User: My target is a GreA/GreB transcription elongation factor C-terminal domain-containing protein from Oceanospirillales, and the binder is a 63-residue minibinder.

Target: MNKHALKDALLAALDAEINAALSSASTAHATASDANNKPENKYDTLALEAAYLAHGQSERILELQQRRIQLARWPIPVIEQDDVIRLGACITLIADDDTERTVFIAPVGGHQIESHGIKILVVSPDTPLAKVLIGKSLDDEAALTLSGRKQNWQITDIN

Starting design: SDEEEILAYLARKYGANPEGNRAYVRMLKARGYSKEEIKDFLMMRGLTEKDAERYVREVFAEQ

In silico complex, binder last:
């Protein structure tokens, strides 16, 4: 597993998300400006909704940019198969139905990337999935229950 | 169960990216899942609670 390539792919995915948010903010700002320049239409809820969305997109862009800085500065630790799972681990999980999942724990997550034909779910340490995995060892079980629905996995690889 | 199959299908159908996450939430809303359930499903696919809440808020504000 080339974790440096995973980090680069994750940075690229985050850049794409920032660019999409910038584009959406530009459109919402243009709509809000047009409606605000028509004083005869003081009951126009479209302009108010567009202004609210533009503000929310600006906050999101700042947050994404901060995540990008955090990720870019993060040195990837070396993880051995006999280590407990921690930030930087790439974990293979087998579900009860024998399906495999690959999870990479990084400071920024919420993205799926592909490496050598394998889909890798990237999660941050503050997610429920990462919380049940951190501290576990090879061959351990992990379980997660959300909204009364339980999922179980066995940890079959750590690198 | 039928629900487990439907949820697995929906989770695979919509990619783990901003547009895929929004489509996933829209479909779950249309199927009658609550805001809290949808938030949990998003967290199951690797989102933080904050990001999951943002997607739910944005989609449920749509008309």
């Amino acid at each position: 597993m080339n974790k440096h390539a995973l980090k680069d792919a994750l940075l690229a995915a985050l850049d794409a998300e920032i660019n999409a948010a910038l584009s959406s903010a530009s459109t919402a700002h243009a709509t809000a400006s047009d409606a605000n320049n028509k004083p005869e239409n003081k009951y126009d809820t479209l302009a108010l909704e567009a202004a609210y969305l533009a503000h929310g997109q600006s906050e999101r862009i700042l947050e994404l940019q901060q995540r990008r800085i955090q990720l870019a500065r993060w040195p990837i630790p070396v993880i051995e198969q006999d280590d407990v799972i921690r930030l930087g681990a790439c974990i293979t999980l087998i579900a009860d139905d024998d399906t495999e999942r690959t999870v990479f724990i990084a400071p920024v997550g919420g993205h799926q990337i592909e490496s050598h034909g394998i889909k890798i779910l990237v999660v941050s340490p503050d997610t429920p999935l990462a919380k049940v995995l951190i501290g576990k060892s090879l061959d351990d079980e992990a379980a997660l229950t959300l909204s009364g629905r339980k999922q179980n996995w066995q940890i079959t690889d750590i690198n | 169960s039928d629900e487990e199959e439907i949820l697995a299908y929906l989770a695979r159908k919509y990619g783990a990216n901003p547009e895929g996450n929004r489509a996933y939430v829209r479909m779950l809303k249309a199927r009658g899942y609550s805001k809290e359930e949808i938030k949990d499903f998003l967290m199951m696919r690797g989102l933080t609670e904050k990001d999951a809440e943002r997607y739910v808020r944005e989609v449920f504000a749509e008309q």

How does the binder sit?

Model: Every structure and binding effect I describe is computed, not measured. The binder's third helix lies against target Pro128, Leu144, Leu146 and Ser147, while its first and third helices both reach target Arg149. Its fourth helix faces a charged helical patch on the target, comprising Arg60, Glu63 and Arg67.

User: Binder Arg54, in helix 4, rests against target Arg60. Is R54H predicted to make a better binder?

Model: Yes, predicted better. His54 still touches Arg60, and binder Thr48 now meets target Thr127. Mostly neutral histidine probably relieves the repulsion between two positive charges. This becomes the parent sequence.

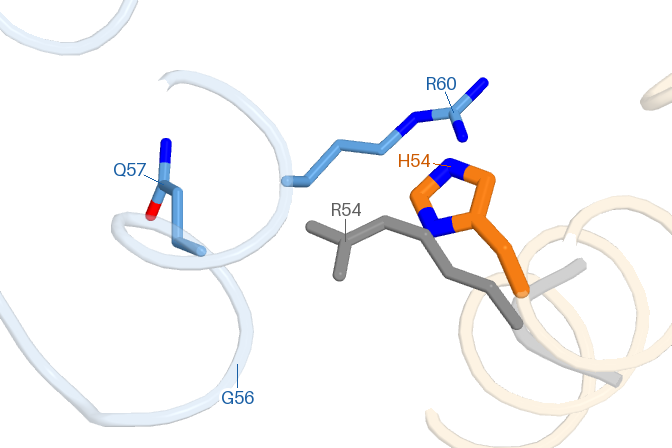
R54H near target Gln57 and Arg60, with the old side chain gray, the new one orange and target residues blue. Each close-up shows one of several predicted models, with close polar atoms joined by dashes; the text goes by what most predictions agree on, which may be fewer bonds.

User: Binder Asp40, in helix 3, touches target Leu146 and hydrogen-bonds to Ser147, while His54 contacts target Arg60. Would D40E+H54R make a poorer binder?

Model: Yes, a far poorer one in the prediction. Glu40 still bonds to Ser147, but the binder shifts, separating its Pro18 from target His111 and its Asp51 from Arg60. The restored repulsion and longer acid could both contribute.

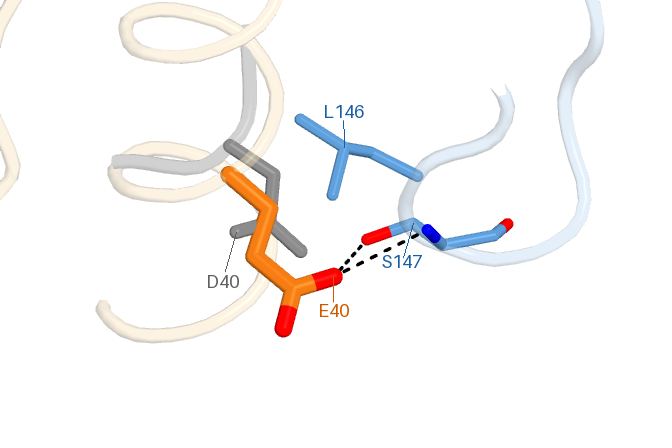
D40E beside target Leu146 and Ser147.

User: Binder Tyr33, in a loop, grazes target Arg149, and Asp40 bonds to target Ser147. Does Y33H+D40P impair binding?

Model: Yes, predicted binding is severely impaired, with no reliable placement on the target. Proline removes the hydrogen-bonding side chain and may distort helix 3, though Y33H could share responsibility.

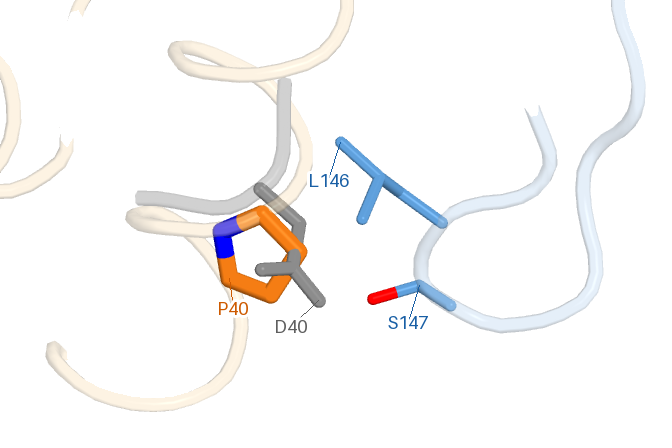
D40P overlaid on the parent's pose, near target Leu146 and Ser147.

User: In binder helix 3, Phe41 lies against target Arg149 and Met43 against target Pro128. Does F41A+M43F reduce affinity?

Model: Yes, predicted affinity falls sharply, and no convincing complex forms. Alanine may leave a gap, while a rigid ring may not fit where flexible methionine does.

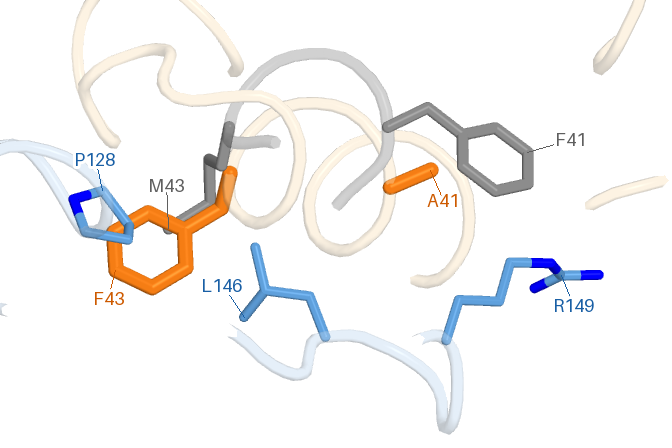
F41A+M43F overlaid on the parent's pose, near target Pro128, Leu146 and Arg149.

User: Binder Arg45 ends helix 3 and brushes target Leu121. Leu47, in the next loop, skims target Thr127 and Pro128. With R45L+L47D, is binding stronger or weaker?

Model: Much weaker, by prediction, with no dependable pose. Such light contacts explain little, but a charge replacing Leu47 might disturb the binder's own packing.

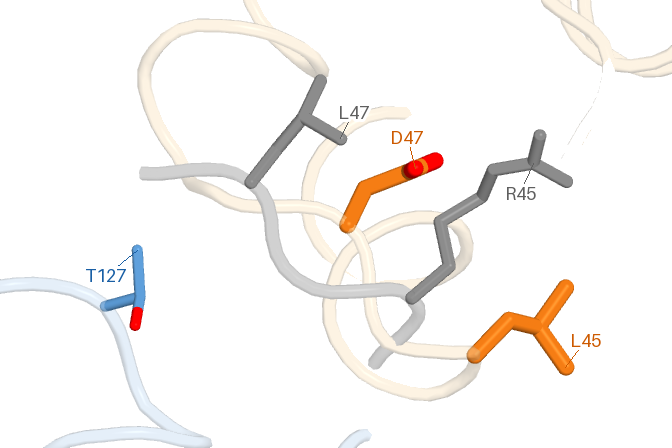
R45L+L47D overlaid on the parent's pose, near target Thr127.

User: The binder's loop residue Thr48 touches target Thr127, and Tyr55, in helix 4, lightly meets target Glu17 and Arg60. Is T48I+Y55S predicted to bind better?

Model: No, predicted worse. Ile48 rests on target Asp126, Ser55 makes no lasting contact, and binder Asp40 loses its packing against target Ser147. A hydrophobic group beside an acid may be a poor match, or the missing ring may matter.

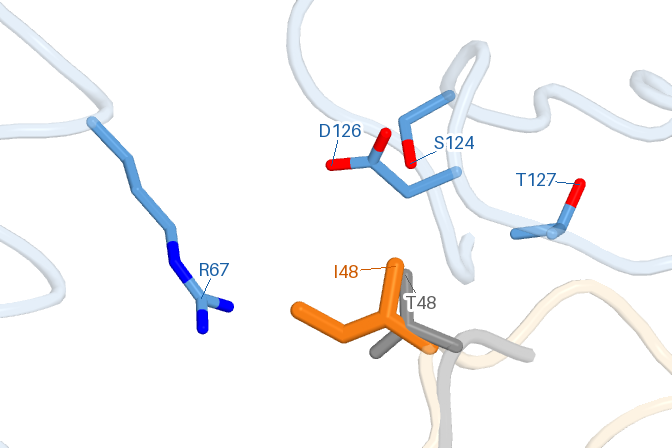
T48I among target Ser124, Asp126 and Thr127.

User: Binder Asn21, in helix 2, only just reaches target Gly110. Suppose N21L were present: would binding be poorer?

Model: Yes, far poorer in the prediction. Leu21 makes the same faint contact, yet the pose moves and binder Pro18 leaves target His111. Asparagine may support the local shape, though the contacts do not show how.

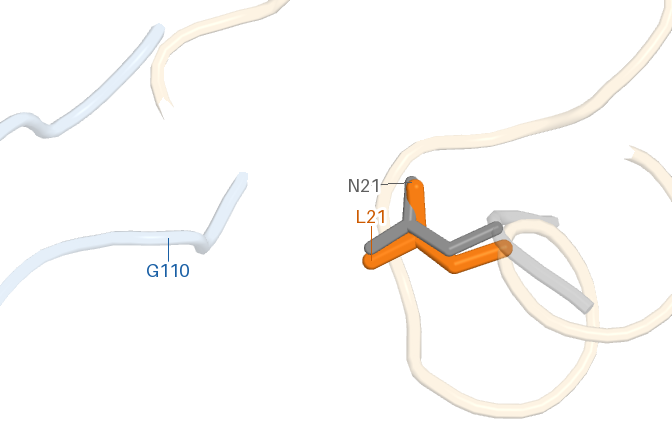
N21L beside target Gly110.

User: Binder Leu7, in helix 1, lies against target Arg149, and Lys50, in helix 4, forms a salt bridge with target Glu63. Does L7A+K50I impair binding?

Model: Yes, predicted binding suffers greatly. Ala7 loses contact, Ile50 merely grazes target Arg67, and the binder shifts, again parting its Pro18 from target His111. Losing support at two separate sites probably loosens the fit.

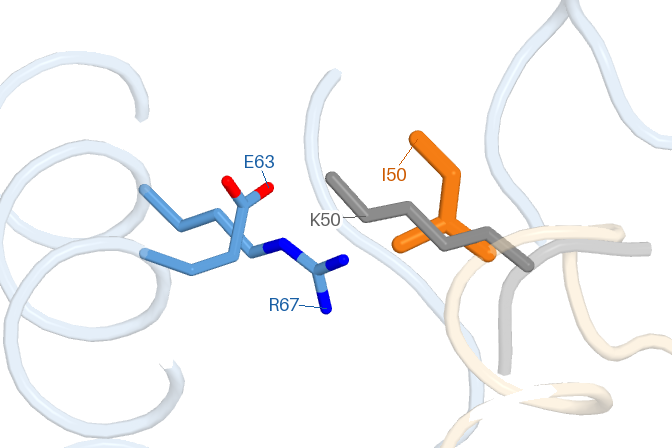
K50I near target Glu63 and Arg67.

User: Binder Met27, in helix 2, has no consistent target contact, and Thr48 touches target Thr127. Does M27D+T48S reduce affinity?

Model: No, predicted affinity rises, making this the parent sequence. Asp27 stays off the target, Ser48 lightly touches target Ser124, Asp126 and Thr127, and binder Asp40 leaves target Leu146. Small, polar serine may suit that loop, but the contacts do not explain the gain or credit either substitution.

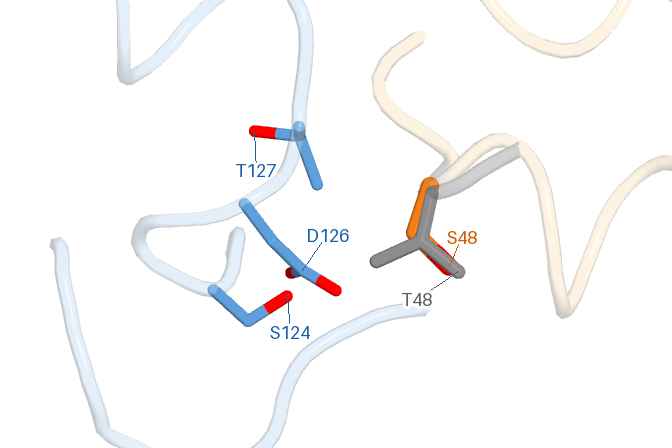
T48S beside target Ser124, Asp126 and Thr127.

User: Binder Asp40 bonds to target Ser147, and Asp51, in helix 4, bridges target Arg60 and Arg67. Is D40K+D51E stronger or weaker?

Model: Much weaker, as modelled. Lys40 loses contact, while Glu51 keeps both salt bridges but approaches target Glu17 and Glu63. Binder Glu3 and Phe41 also let go of target Arg149. The lost hydrogen bond and new repulsion are both plausible causes.

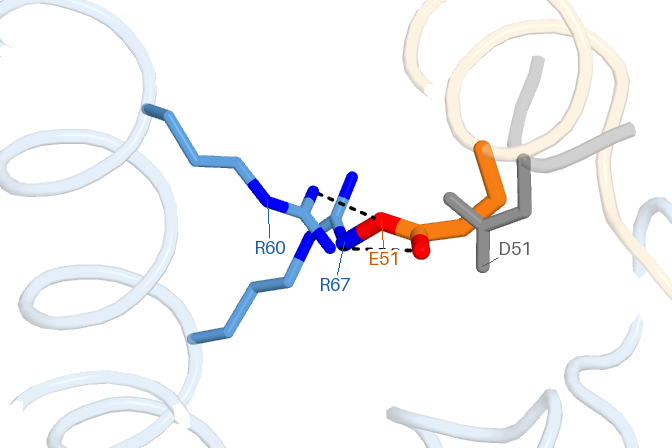
D51E with target Arg60 and Arg67.

User: Binder Lys50 pairs with target Glu63, and His54 now hydrogen-bonds to target Arg60. Is K50A+H54R predicted to be the better binder?

Model: No, predicted worse. Ala50 makes no steady contact, and Arg54 puts positive charge back beside Arg60. Both changes probably spoil the charge match along helix 4.

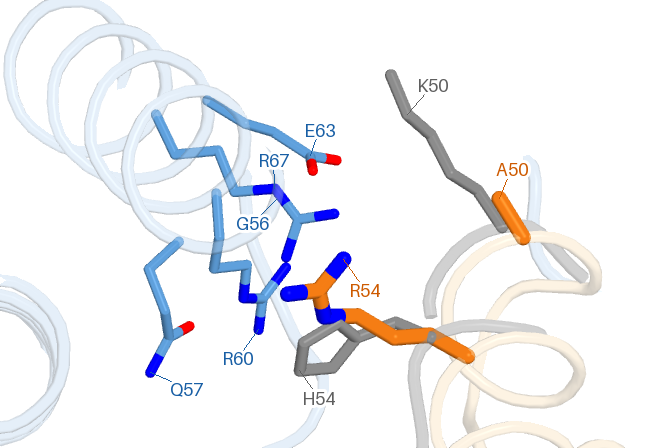
K50A+H54R facing target Arg60, Glu63 and Arg67.

User: Binder Glu3, in helix 1, forms a salt bridge with target Arg149, and His54 bonds to target Arg60. Would E3Q+H54N make a poorer binder?

Model: Yes, a poorer one by prediction. Neither amide holds the target, binder Asp51 loses its bridge to Arg60, and binder Arg22 comes near that same positive charge. Looser holds on both target arginines may explain it.

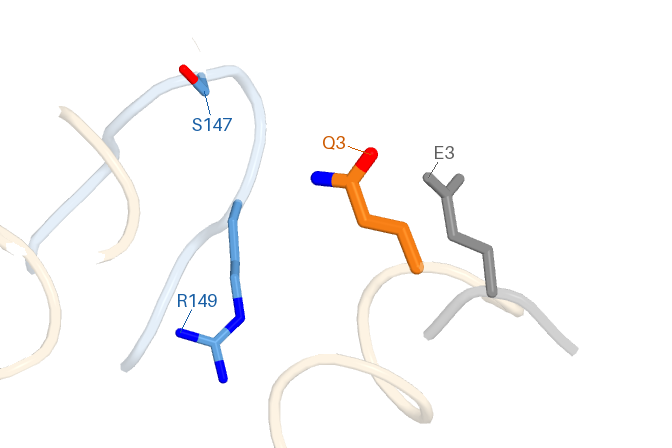
E3Q near target Ser147 and Arg149.

User: Binder Met43 sits against target Pro128. Does M43I impair binding?

Model: Yes, predicted binding is impaired. Ile43 touches both Pro128 and target Leu146, but binder His54 loses its hydrogen bond to target Arg60. The branched side chain may seat the helix less well despite the added contact.

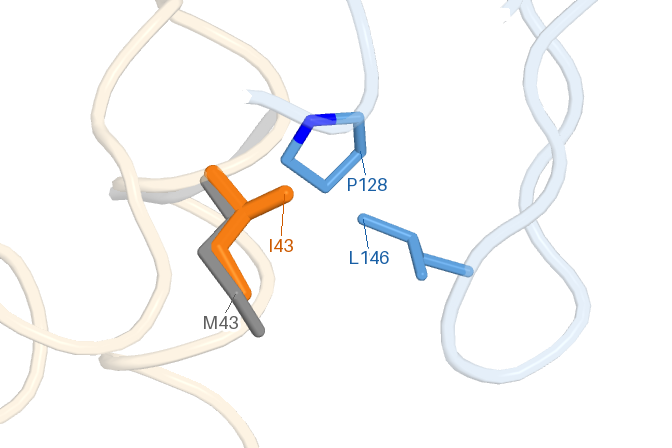
M43I beside target Pro128 and Leu146.

User: Binder Ala16, in a loop, makes a backbone hydrogen bond with target Gln112, and His54 bonds to target Arg60. Does A16Q+H54Q reduce affinity?

Model: No, predicted affinity is about steady, and the parent sequence stays. Gln16 keeps the backbone bond and adds a hydrogen bond to target Arg101, while Gln54 loses contact. The gain and loss may cancel.

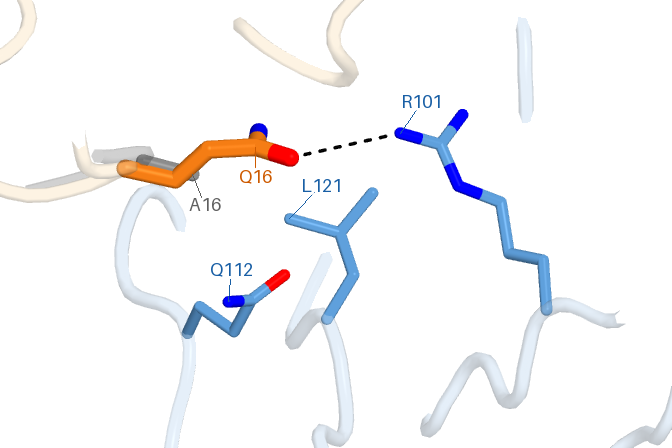
A16Q near target Arg101, Gln112 and Leu121.

User: Binder Ala11, in helix 1, has no steady target contact, and Phe41 lies on target Arg149. Stronger or weaker with A11S+F41L?

Model: Stronger, by prediction, so both join the parent sequence. Ser11 stays off the target and Leu41 keeps the contact. Binder Met44 now also reaches Arg149, and Ala16 settles against target Gln112. Smaller leucine may allow a snugger fit, although Ser11 could contribute indirectly.

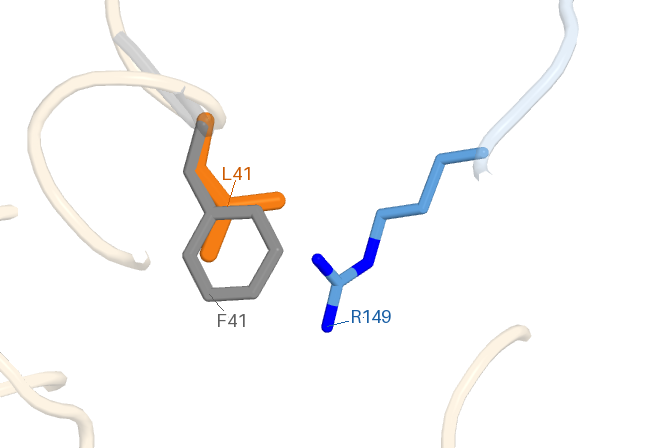
F41L against target Arg149.

User: Binder Glu3 pairs with target Arg149, and Met43 touches target Pro128. Is E3M+M43Q predicted to bind better?

Model: No, predicted worse. Met3 only brushes Arg149, Gln43 stays on Pro128, and binder Ala16 no longer packs against target Gln112. The cost could come from the missing salt bridge or from a polar amide against proline.

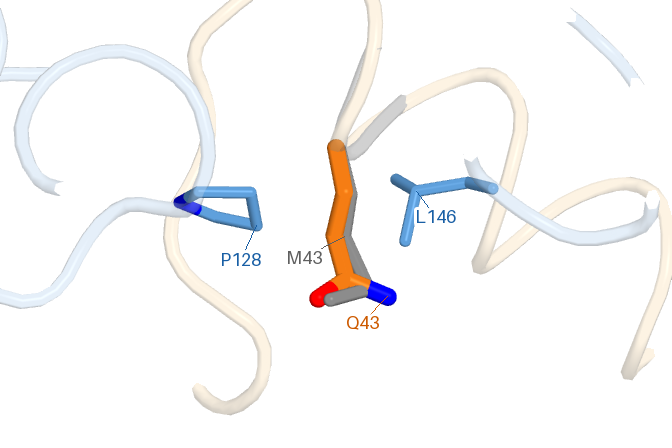
M43Q near target Pro128 and Leu146.

User: Binder Lys50 still bridges to target Glu63. Would K50I alone make a poorer binder?

Model: Yes, a poorer one in the prediction. Ile50 just grazes target Arg67, and binder Ala16 loses its packing with target Gln112. This isolated substitution suggests the salt bridge matters, consistent with both paired variants that remove it.

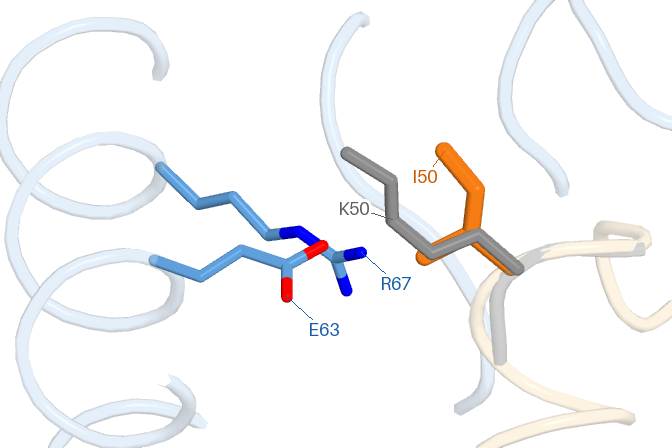
K50I beside target Glu63 and Arg67.

User: The binder's loop residue Gly46 skims target Leu121, Val123, Thr127 and Leu129, while Glu58, in helix 4, grazes target Gln57. Does G46L+E58F impair binding?

Model: Yes, predicted binding is impaired, even though Leu46 nestles against Leu121, Val123 and Leu129, and Phe58 against Gln57. The contacts do not explain this. Glycine may allow a turn that leucine strains.

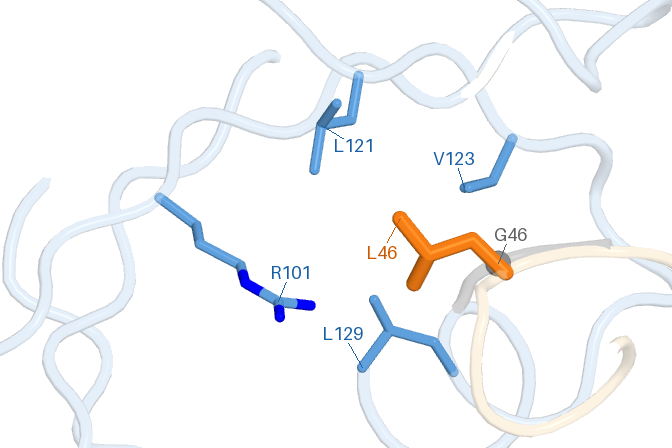
G46L among target Leu121, Val123 and Leu129.

User: Which design comes out best, and what does this target want?

Model: The best carries A11S+M27D+F41L+T48S+R54H. It is predicted to bind far better than the start, with a confidently modelled interface.

Final design: SDEEEILAYLSRKYGANPEGNRAYVRDLKARGYSKEEIKDLLMMRGLSEKDAEHYVREVFAEQ

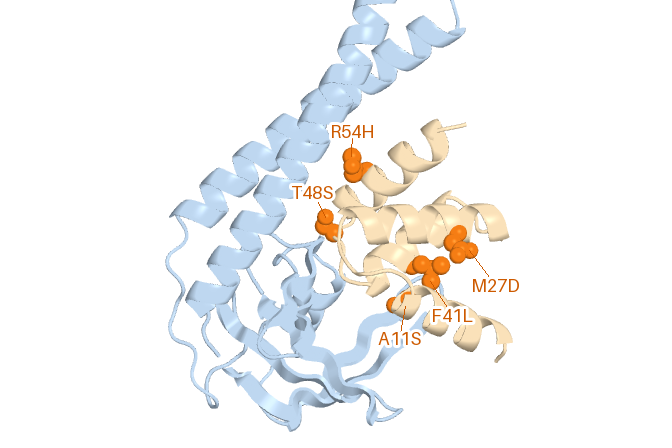
The final complex, with the target pale blue, the binder pale orange and side chains that differ from the start as orange spheres.

The predictions favor a hydrophobic center, with binder Met43 on target Pro128 and Met44 against target Leu144, Leu146, Arg149 and Gln151. Target Arg149 is also met by an acid at binder position 3 and leucines at 7 and 41. Nearby, binder Asp40 hydrogen-bonds to target Ser147. At another edge, binder Ala16 holds target Gln112, and Pro18 rests on target Glu17 and His111.

Along helix 4 they favor matched charges: binder Lys50 for target Glu63, Asp51 for target Arg60 and Arg67, and histidine rather than arginine at 54. Small, polar serine fits binder position 48, though its evidence, like that for several positions, comes from paired substitutions.

They disfavor positive charge beside target Arg60, broken salt bridges, isoleucine at binder position 43 and leucine at 21. Every variant replacing binder Asp40 also fares far worse, and extra hydrophobic contact does not by itself ensure better predicted binding.